User: An arginine stands out on a helix at this site, beside a loop carrying proline, histidine and tyrosine. The target is an RNase III domain-containing protein from Rhodotorula, and the binder is a 63-residue minibinder.

Target: MDIEERLKALRNKAPSLHFYSHLAKGLATTALTHSSLSATHNNTELARLGEAVSRAVATKALYLAPGPHTGSEYNSLALAFSTKALSPIARDIELDKVLRVGRGTSHVSDEMVSRALVALLGALELASGPDALLTALKELGILKLPEARDDLSDGVHRFSVDGGEVRVEPL

Starting binder: SDAKDLTPEEKEARKKEINKLWDEVEDYDEEIVKKSSGPTREDMIKLKNMVAKIRSMEAKLFQ

Predicted complex (target, then binder):
């Protein structure tokens, strides 16, 4: 299976994980390359980047969502990037079937597939920017923002410095 | 947003529509890269606009 077939299979499962340009495809190839296949050109550094930028994008998205938000909600974002949280998501999009691994590797572990997923997210941010990354985090279910509470945060309350809830009548 | 009202089947149909549009982006990218002088500025603007439209569709679908 060549790289174009691998990337198309991923896009079919998760369209926001699209790498259409030559630069983007090169980054995605690195993201799909486990250290068992190449010790020098693999996804390890890209995965470190991917985790960092994904946490930043997710935290910013929560901050900007209708709130206020609790420390518990922010802590839940950190857990969303654990191997335990990411590996089922990665397997659901069949990332384990397109990951490039060395000979003698017969099983793709939860750690391997989770690292590849965050590396792909890093590649996406580098190629397409943080808004594309945000959309992918939502599509994959990694980021689940609290829904606006219509009774607590109808749009007027969020955009008024006076706050609508303490007024005699709602706006 | 109408994404809250979509069934899983309707969401999958929208994902397939988005993927078809990504195919068009890839076809257009391939076309302009083959030009003997390379892509023009107008080619790159058109490509960027196609991508922006798809990303907007994705943002509305994946809330």
């Amino acid at each position: 299976m060549d790289i174009e077939e691998r990337l198309k299979a991923l896009r079919n499962k998760a369209p926001s994980l699209h790498f259409y340009s030559h630069l983007a495809k090169g980054l995605a190839t690195t993201a799909l390359t486990h250290s068992s296949l190449s010790a020098t050109h693999n996804n390890t550094e890209l995965a470190r980047l991917g985790e960092a930028v994904s946490r930043a994008v997710a935290t910013k998205a929560l901050y900007l969502a209708p709130g206020p938000h609790t420390g518990s909600e922010y802590n839940s974002l950190a857990l969303a990037f654990s191997t335990k949280a990411l590996s089922p998501i990665a397997r659901d999009i069949e990332l384990d079937k397109v990951l490039r691994v060395g000979r003698g590797t017969s099983h793709v572990s939860d750690e391997m597939v989770s690292r590849a997923l965050v590396a792909l997210l890093g590649a996406l941010e580098l190629a397409s920017g943080p808004d594309a990354l945000l959309t992918a985090l939502k599509e994959l279910g990694i980021l689940k923002l609290p829904e606006a509470r219509d009774d607590l945060s109808d749009g007027v309350h969020r955009f008024s410095v006076d706050g609508g809830e303490v007024r005699v009548e709602p706006l | 947003s109408d994404a809250k009202d979509l069934t899983p089947e309707e969401k999958e149909a929208r994902k397939k529509e988005i993927n078809k549009l990504w195919d068009e982006v890839e076809d257009y990218d391939e076309e302009i890269v083959k030009k003997s002088s390379g892509p023009t500025r107008e080619d790159m603007i058109k490509l960027k606009n196609m991508v922006a439209k798809i990303r907007s569709m994705e943002a509305k679908l994946f809330q």

How do they meet?

Advisor: The binder's first helix faces that arginine, Arg11, and both its main helices reach the target loop spanning Pro15 to Tyr20. All structures and binding changes here are a computer model's predictions, not measurements. Mutations are in the binder, and the residues they contact are the target's.

User: What does K15M/N19D do?

Advisor: Lys15 forms a salt bridge with Glu139, touches Pro15 and hydrogen-bonds to the Lys13 backbone, while Asn19 hydrogen-bonds to Arg11. Predicted affinity decreases sharply. No reliable pose emerges, but losing lysine's charge and asparagine's hydrogen-bond donor may contribute.

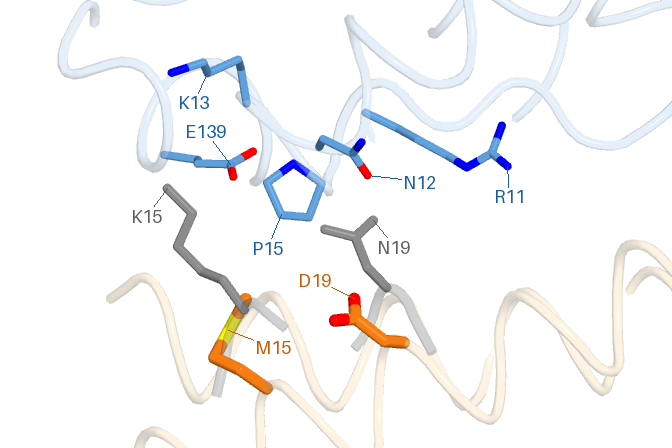
K15M/N19D near target Arg11, Pro15 and Glu139, with old side chains gray, new ones orange and target residues blue. The close-ups each come from a single predicted structure, whose polar contacts are dashed; the text follows the consensus of the predictions, so the two can differ.

User: And R55W/A59L?

Advisor: Arg55 rests against Ala132, and Ala59 grazes Thr135. The pair is predicted to be very damaging. Trp55 reaches Ser128 and Ala132, but Leu59 adds little, and binder Lys15 loses its salt bridge. The added bulk may shift the binder.

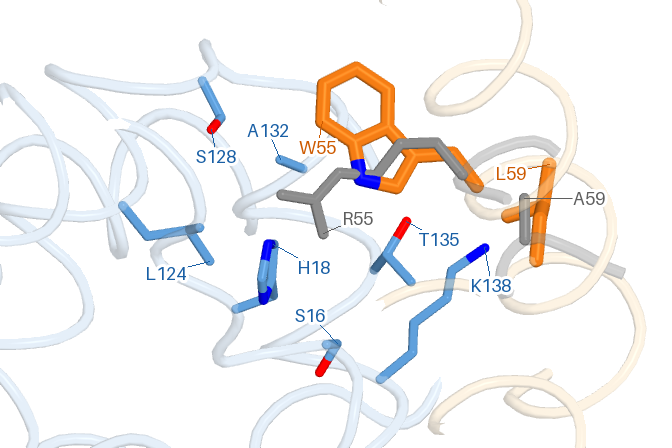
R55W/A59L near target Ser128, Ala132 and Thr135.

User: What about L47M/F62R?

Advisor: Leu47 lies against Tyr20, and Phe62 covers Pro15, Thr135 and Glu139. This variant is far less likely to bind, by the model. Its placement is uncertain, though arginine may substitute poorly for a nonpolar ring.

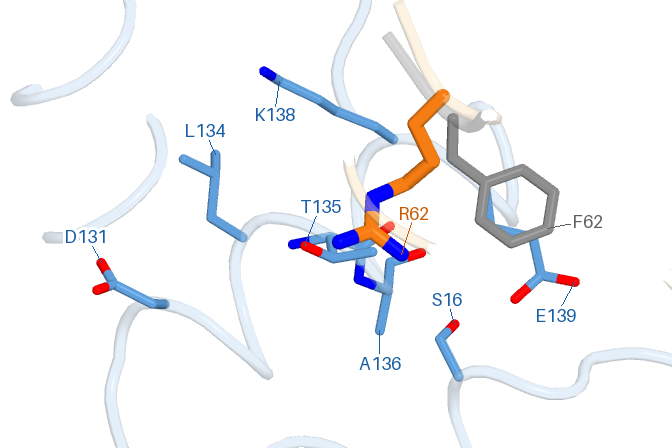
F62R overlaid on the earlier pose, near target Thr135, Lys138 and Glu139.

User: How does E26Y/F62K fare?

Advisor: Glu26 pairs with Arg11 and touches Tyr20, but sits near the like-charged Glu4. Phe62 covers the same patch. Predicted affinity is much lower, with no dependable pose. Losing both a salt bridge and the ring's packing could explain it.

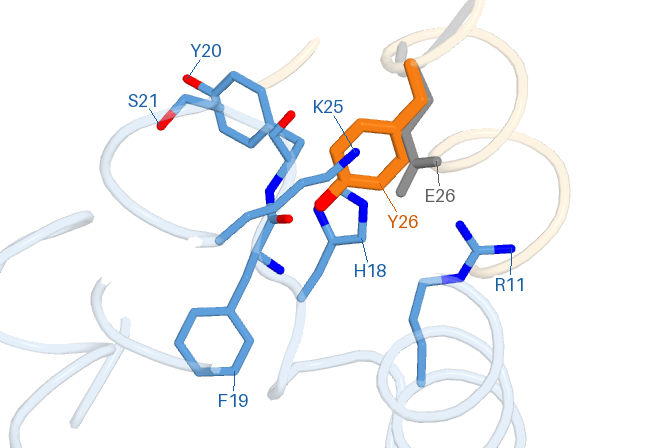
E26Y overlaid on the earlier pose, near target Arg11, His18 and Tyr20.

User: What happens with K15D/N19S?

Advisor: Lys15 and Asn19 hold Glu139 and Arg11, respectively. Replacing them is expected to reduce affinity greatly. The model cannot settle on a pose. Aspartate may repel Glu139, and serine may be too short for asparagine's bonds.

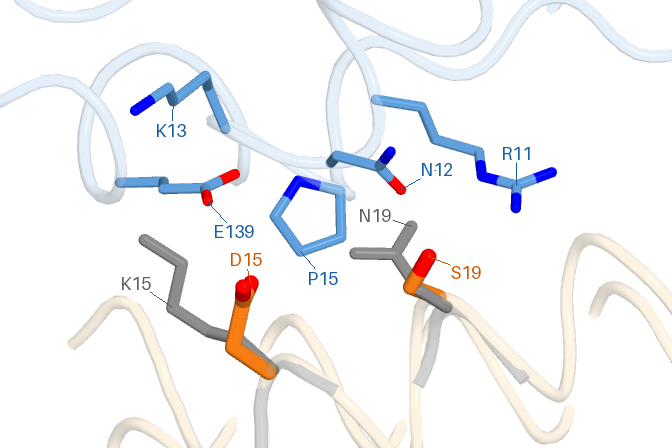
K15D/N19S overlaid on the earlier pose, near target Arg11, Lys13 and Glu139.

User: And K15A/N19I?

Advisor: Besides their polar bonds, both original residues lean on Pro15. Predicted affinity again decreases steeply. Ala15 only brushes Pro15, while Ile19 sits against Asn12 and Pro15 without hydrogen bonds. Binder Trp22 also loses Arg11, and Leu47 loses Tyr20. Nonpolar contact seems a poor replacement for this polar network.

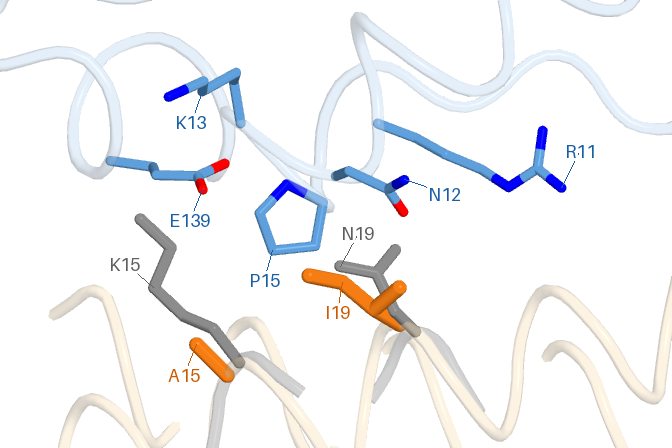
K15A/N19I near target Arg11, Asn12 and Pro15.

User: What does E26D/A59L do?

Advisor: Glu26 lies between favorable Arg11 and unfavorable Glu4, and Ala59 skims Thr135. The pair is predicted to be advantageous and becomes the working design. Asp26 keeps the salt bridge, hydrogen-bonds to His18 and no longer crowds Glu4. Binder Asn19 trades a backbone bond with Arg11 for one with Asn12. Leu59 still hardly meets Thr135, so the shorter acid is the likelier cause, though it is not tested alone.

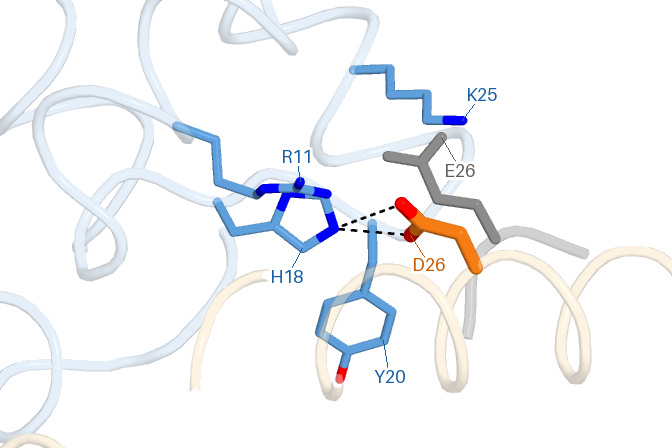
E26D near target Arg11, His18 and Tyr20.

User: From there, what about L59M/F62I?

Advisor: Leu59 is marginal at Thr135, while Phe62 lies on Thr135 and Glu139. Predicted affinity is far lower than for the working design. The pose is unreliable, but branched isoleucine may not reproduce a flat ring's contact.

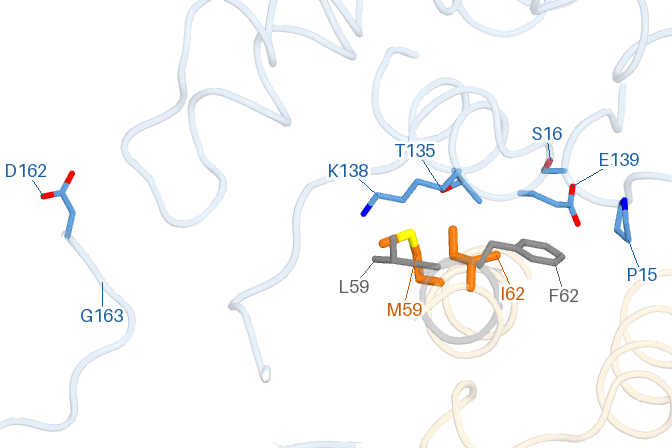
L59M/F62I near target Thr135, Lys138 and Glu139.

User: And R55F/E58A?

Advisor: Arg55 now hydrogen-bonds to the Ser16 backbone, and Glu58 rests on Ser16. The model finds this variant much less likely to bind and gives no trustworthy pose. Phenylalanine cannot donate that bond and alanine has little reach, so the hold on the loop may weaken.

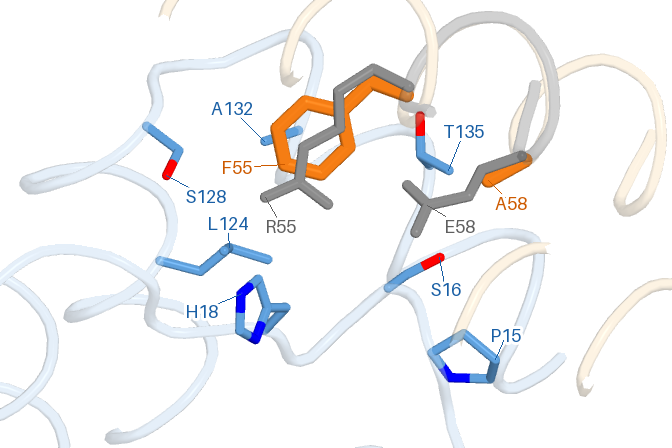
R55F/E58A near target Ser16, His18 and Ala132.

User: How about D23E/F62Y?

Advisor: Asp23 forms a salt bridge with Arg11, and Phe62 contacts Thr135 and Glu139. These conservative mutations are predicted to be highly damaging. With no convincing pose, contacts cannot show whether the longer acid or the added hydroxyl is responsible.

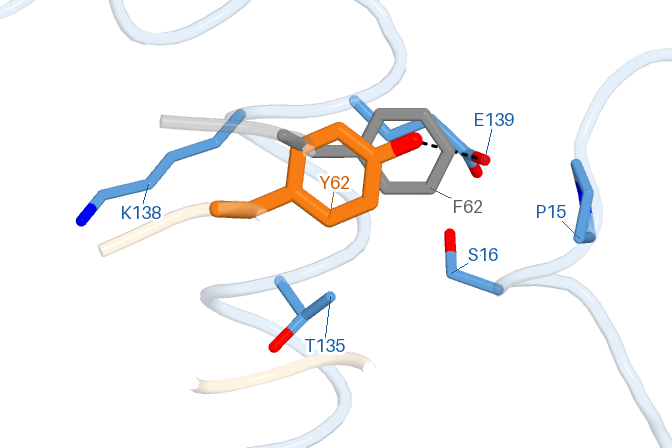
F62Y near target Thr135, Lys138 and Glu139.

User: What comes of D26W/F62R?

Advisor: Asp26 bonds to Arg11 and His18, while Phe62 sits on Thr135 and Glu139. A large decrease in affinity is predicted. The arrangement is unresolved, but tryptophan cannot keep the salt bridge, and the ring at 62 is gone too.

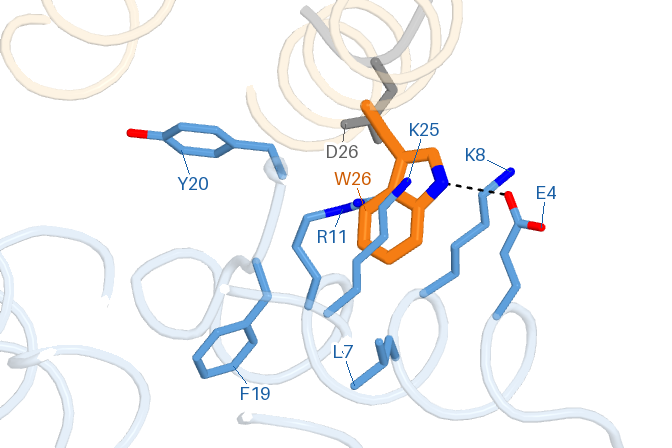
D26W near target Glu4, Arg11 and Tyr20.

User: And M44Q/E58L?

Advisor: Met44 has no lasting target contact, and Glu58 touches Ser16. Predicted affinity increases, so both mutations join the working design. Gln44 stays off the target, while Leu58 covers Pro15 as well as Ser16, plausibly because leucine suits proline's nonpolar ring. Binder Arg55 gains contacts with the His18 backbone and Ala132, although Asn19 leaves Pro15, and Trp22 and Val25 leave Tyr20.

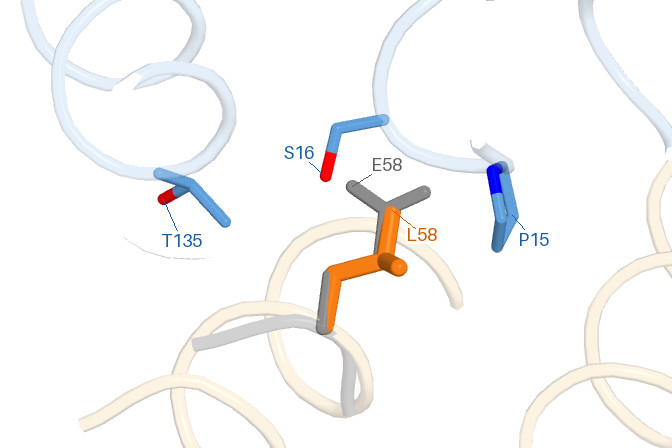
E58L near target Pro15, Ser16 and Thr135.

User: What does D26V/F62P do?

Advisor: Asp26 holds Arg11 and His18, and Phe62 now lies against Lys138 and Glu139. The pair is expected to reduce affinity severely, and no firm pose results. Valine cannot make aspartate's side-chain bonds, and proline may distort the binder's tail.

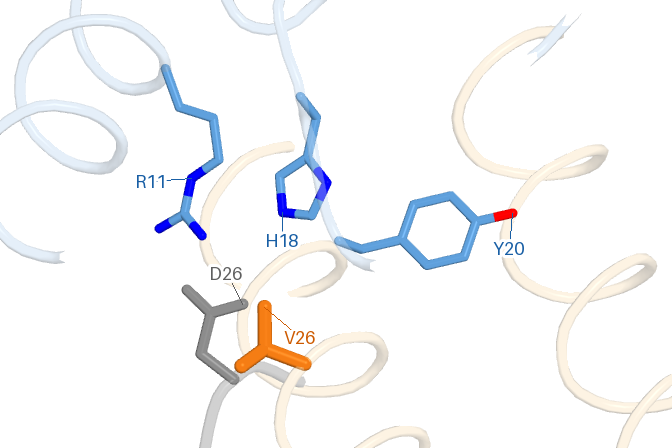
D26V near target Arg11, His18 and Tyr20.

User: What about V33A/L59A?

Advisor: Val33 makes no consistent target contact, and Leu59 just brushes Thr135. Predicted affinity is higher, and this becomes the working design. Neither alanine adds a contact, but binder Val25 regains Tyr20. The helices may settle differently, though the contacts give no clear explanation.

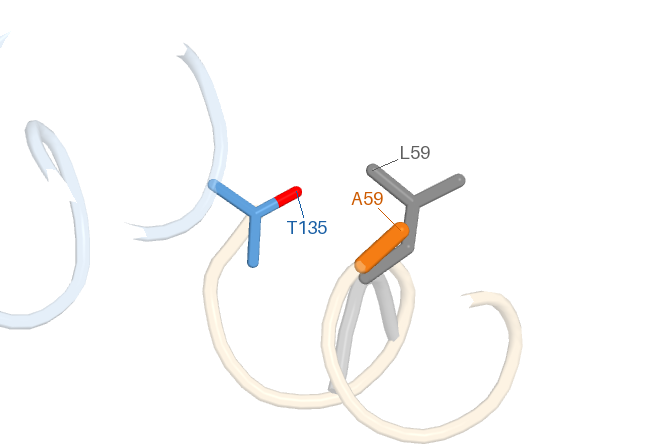
L59A beside target Thr135.

User: And L58I/F62T?

Advisor: Leu58 covers Pro15 and Ser16, while Phe62 spans Thr135, Lys138 and Glu139. The result is less likely to bind, by the model. Ile58 keeps its partners and adds Thr135, but Thr62 touches only Glu139, and binder Asn19 loses its bond to Asn12. The smaller surface at 62 is a plausible cause.

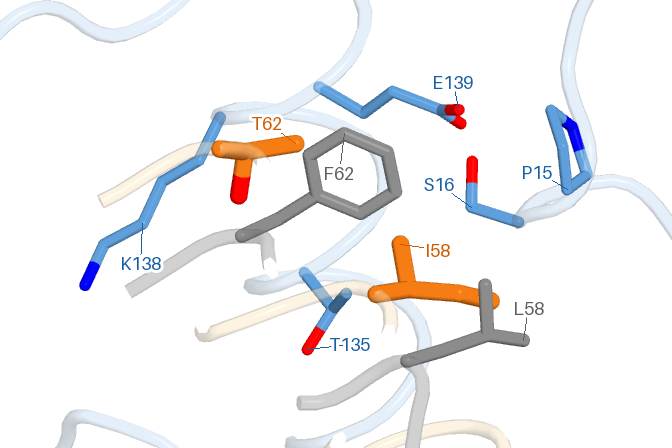
L58I/F62T near target Pro15, Thr135 and Glu139.

User: How does K15Y/R55I fare?

Advisor: Lys15 still pairs with Glu139. Arg55 hydrogen-bonds to Ser128 and the Ser16 and His18 backbones, and touches Ala132. Predicted affinity decreases. Tyr15 keeps Pro15 and hydrogen-bonds to Glu139, but Ile55 has no stable contact, and binder Val25 and Leu47 lose Tyr20. New contacts, from binder Lys4 to Glu147 and Ile18 to Pro15, apparently cannot compensate.

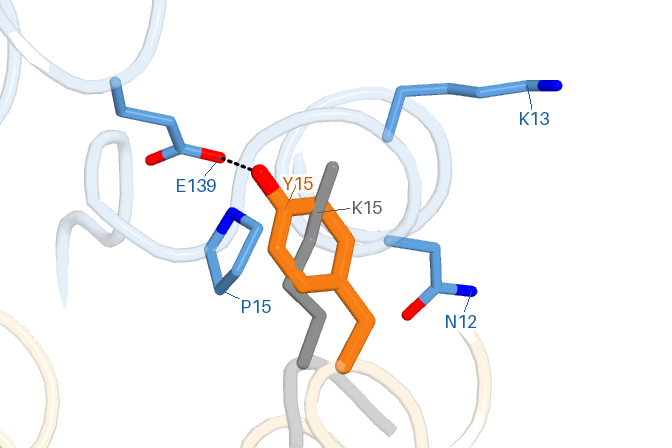
K15Y near target Lys13, Pro15 and Glu139.

User: And D26Q/A59H?

Advisor: Asp26 links Arg11 and His18, and Ala59 grazes Thr135. The pair is predicted to be damaging. Gln26 hydrogen-bonds to Glu4 instead, His59 adds nothing, and binder Arg55 loses His18 and Ala132. Giving up the charge beside Arg11 probably contributes.

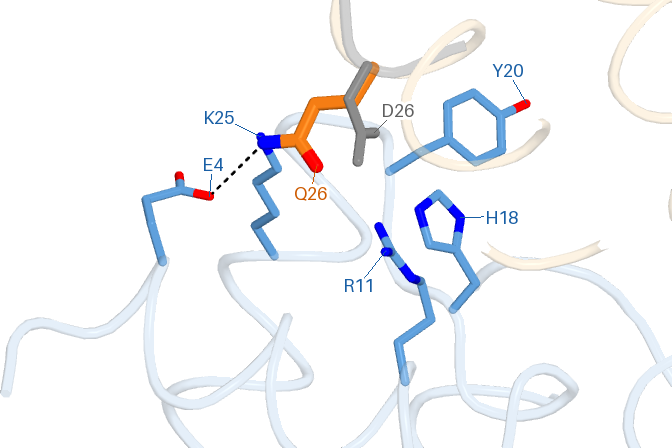
D26Q near target Glu4, Arg11 and His18.

User: Which design is best overall, and what does this target want?

Advisor: The best carries E26D/V33A/M44Q/E58L, with position 59 back to alanine. Its predicted affinity is far higher than the start's, and its interface is confidently modelled.

Final binder: SDAKDLTPEEKEARKKEINKLWDEVDDYDEEIAKKSSGPTREDQIKLKNMVAKIRSMLAKLFQ

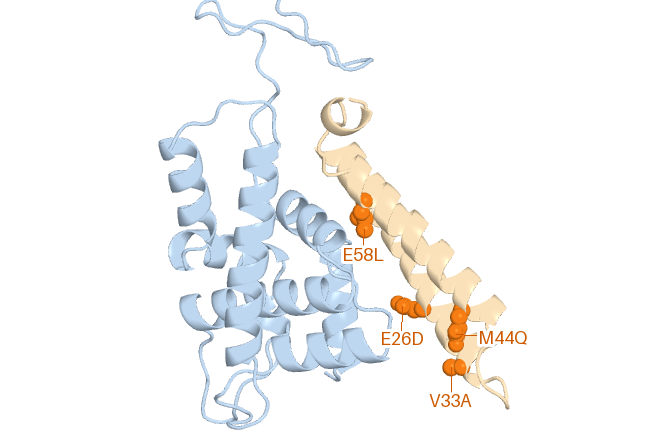
The final complex, with the target pale blue, the binder pale orange and side chains that differ from the start as orange spheres.

Every round pairs mutations, so individual preferences are inferences. The predictions favor surrounding target Arg11 with binder Asn19, Trp22 and two short acids, Asp23 and Asp26, the latter also bonding to His18. They favor positive Lys15 opposite Glu139, and Arg55 as a long hydrogen-bond donor to the loop backbone and Ser128.

Nonpolar side chains complete the modelled interface: binder Val25, Leu47 and Val51 on Tyr20, Leu58 on Pro15, and Phe62 across Thr135, Lys138 and Glu139. Alanine suffices at 59. The predictions argue against stripping polar groups from 15, 19 or 55, removing the charge at 26, or replacing Phe62, since every variant that does so scores lower.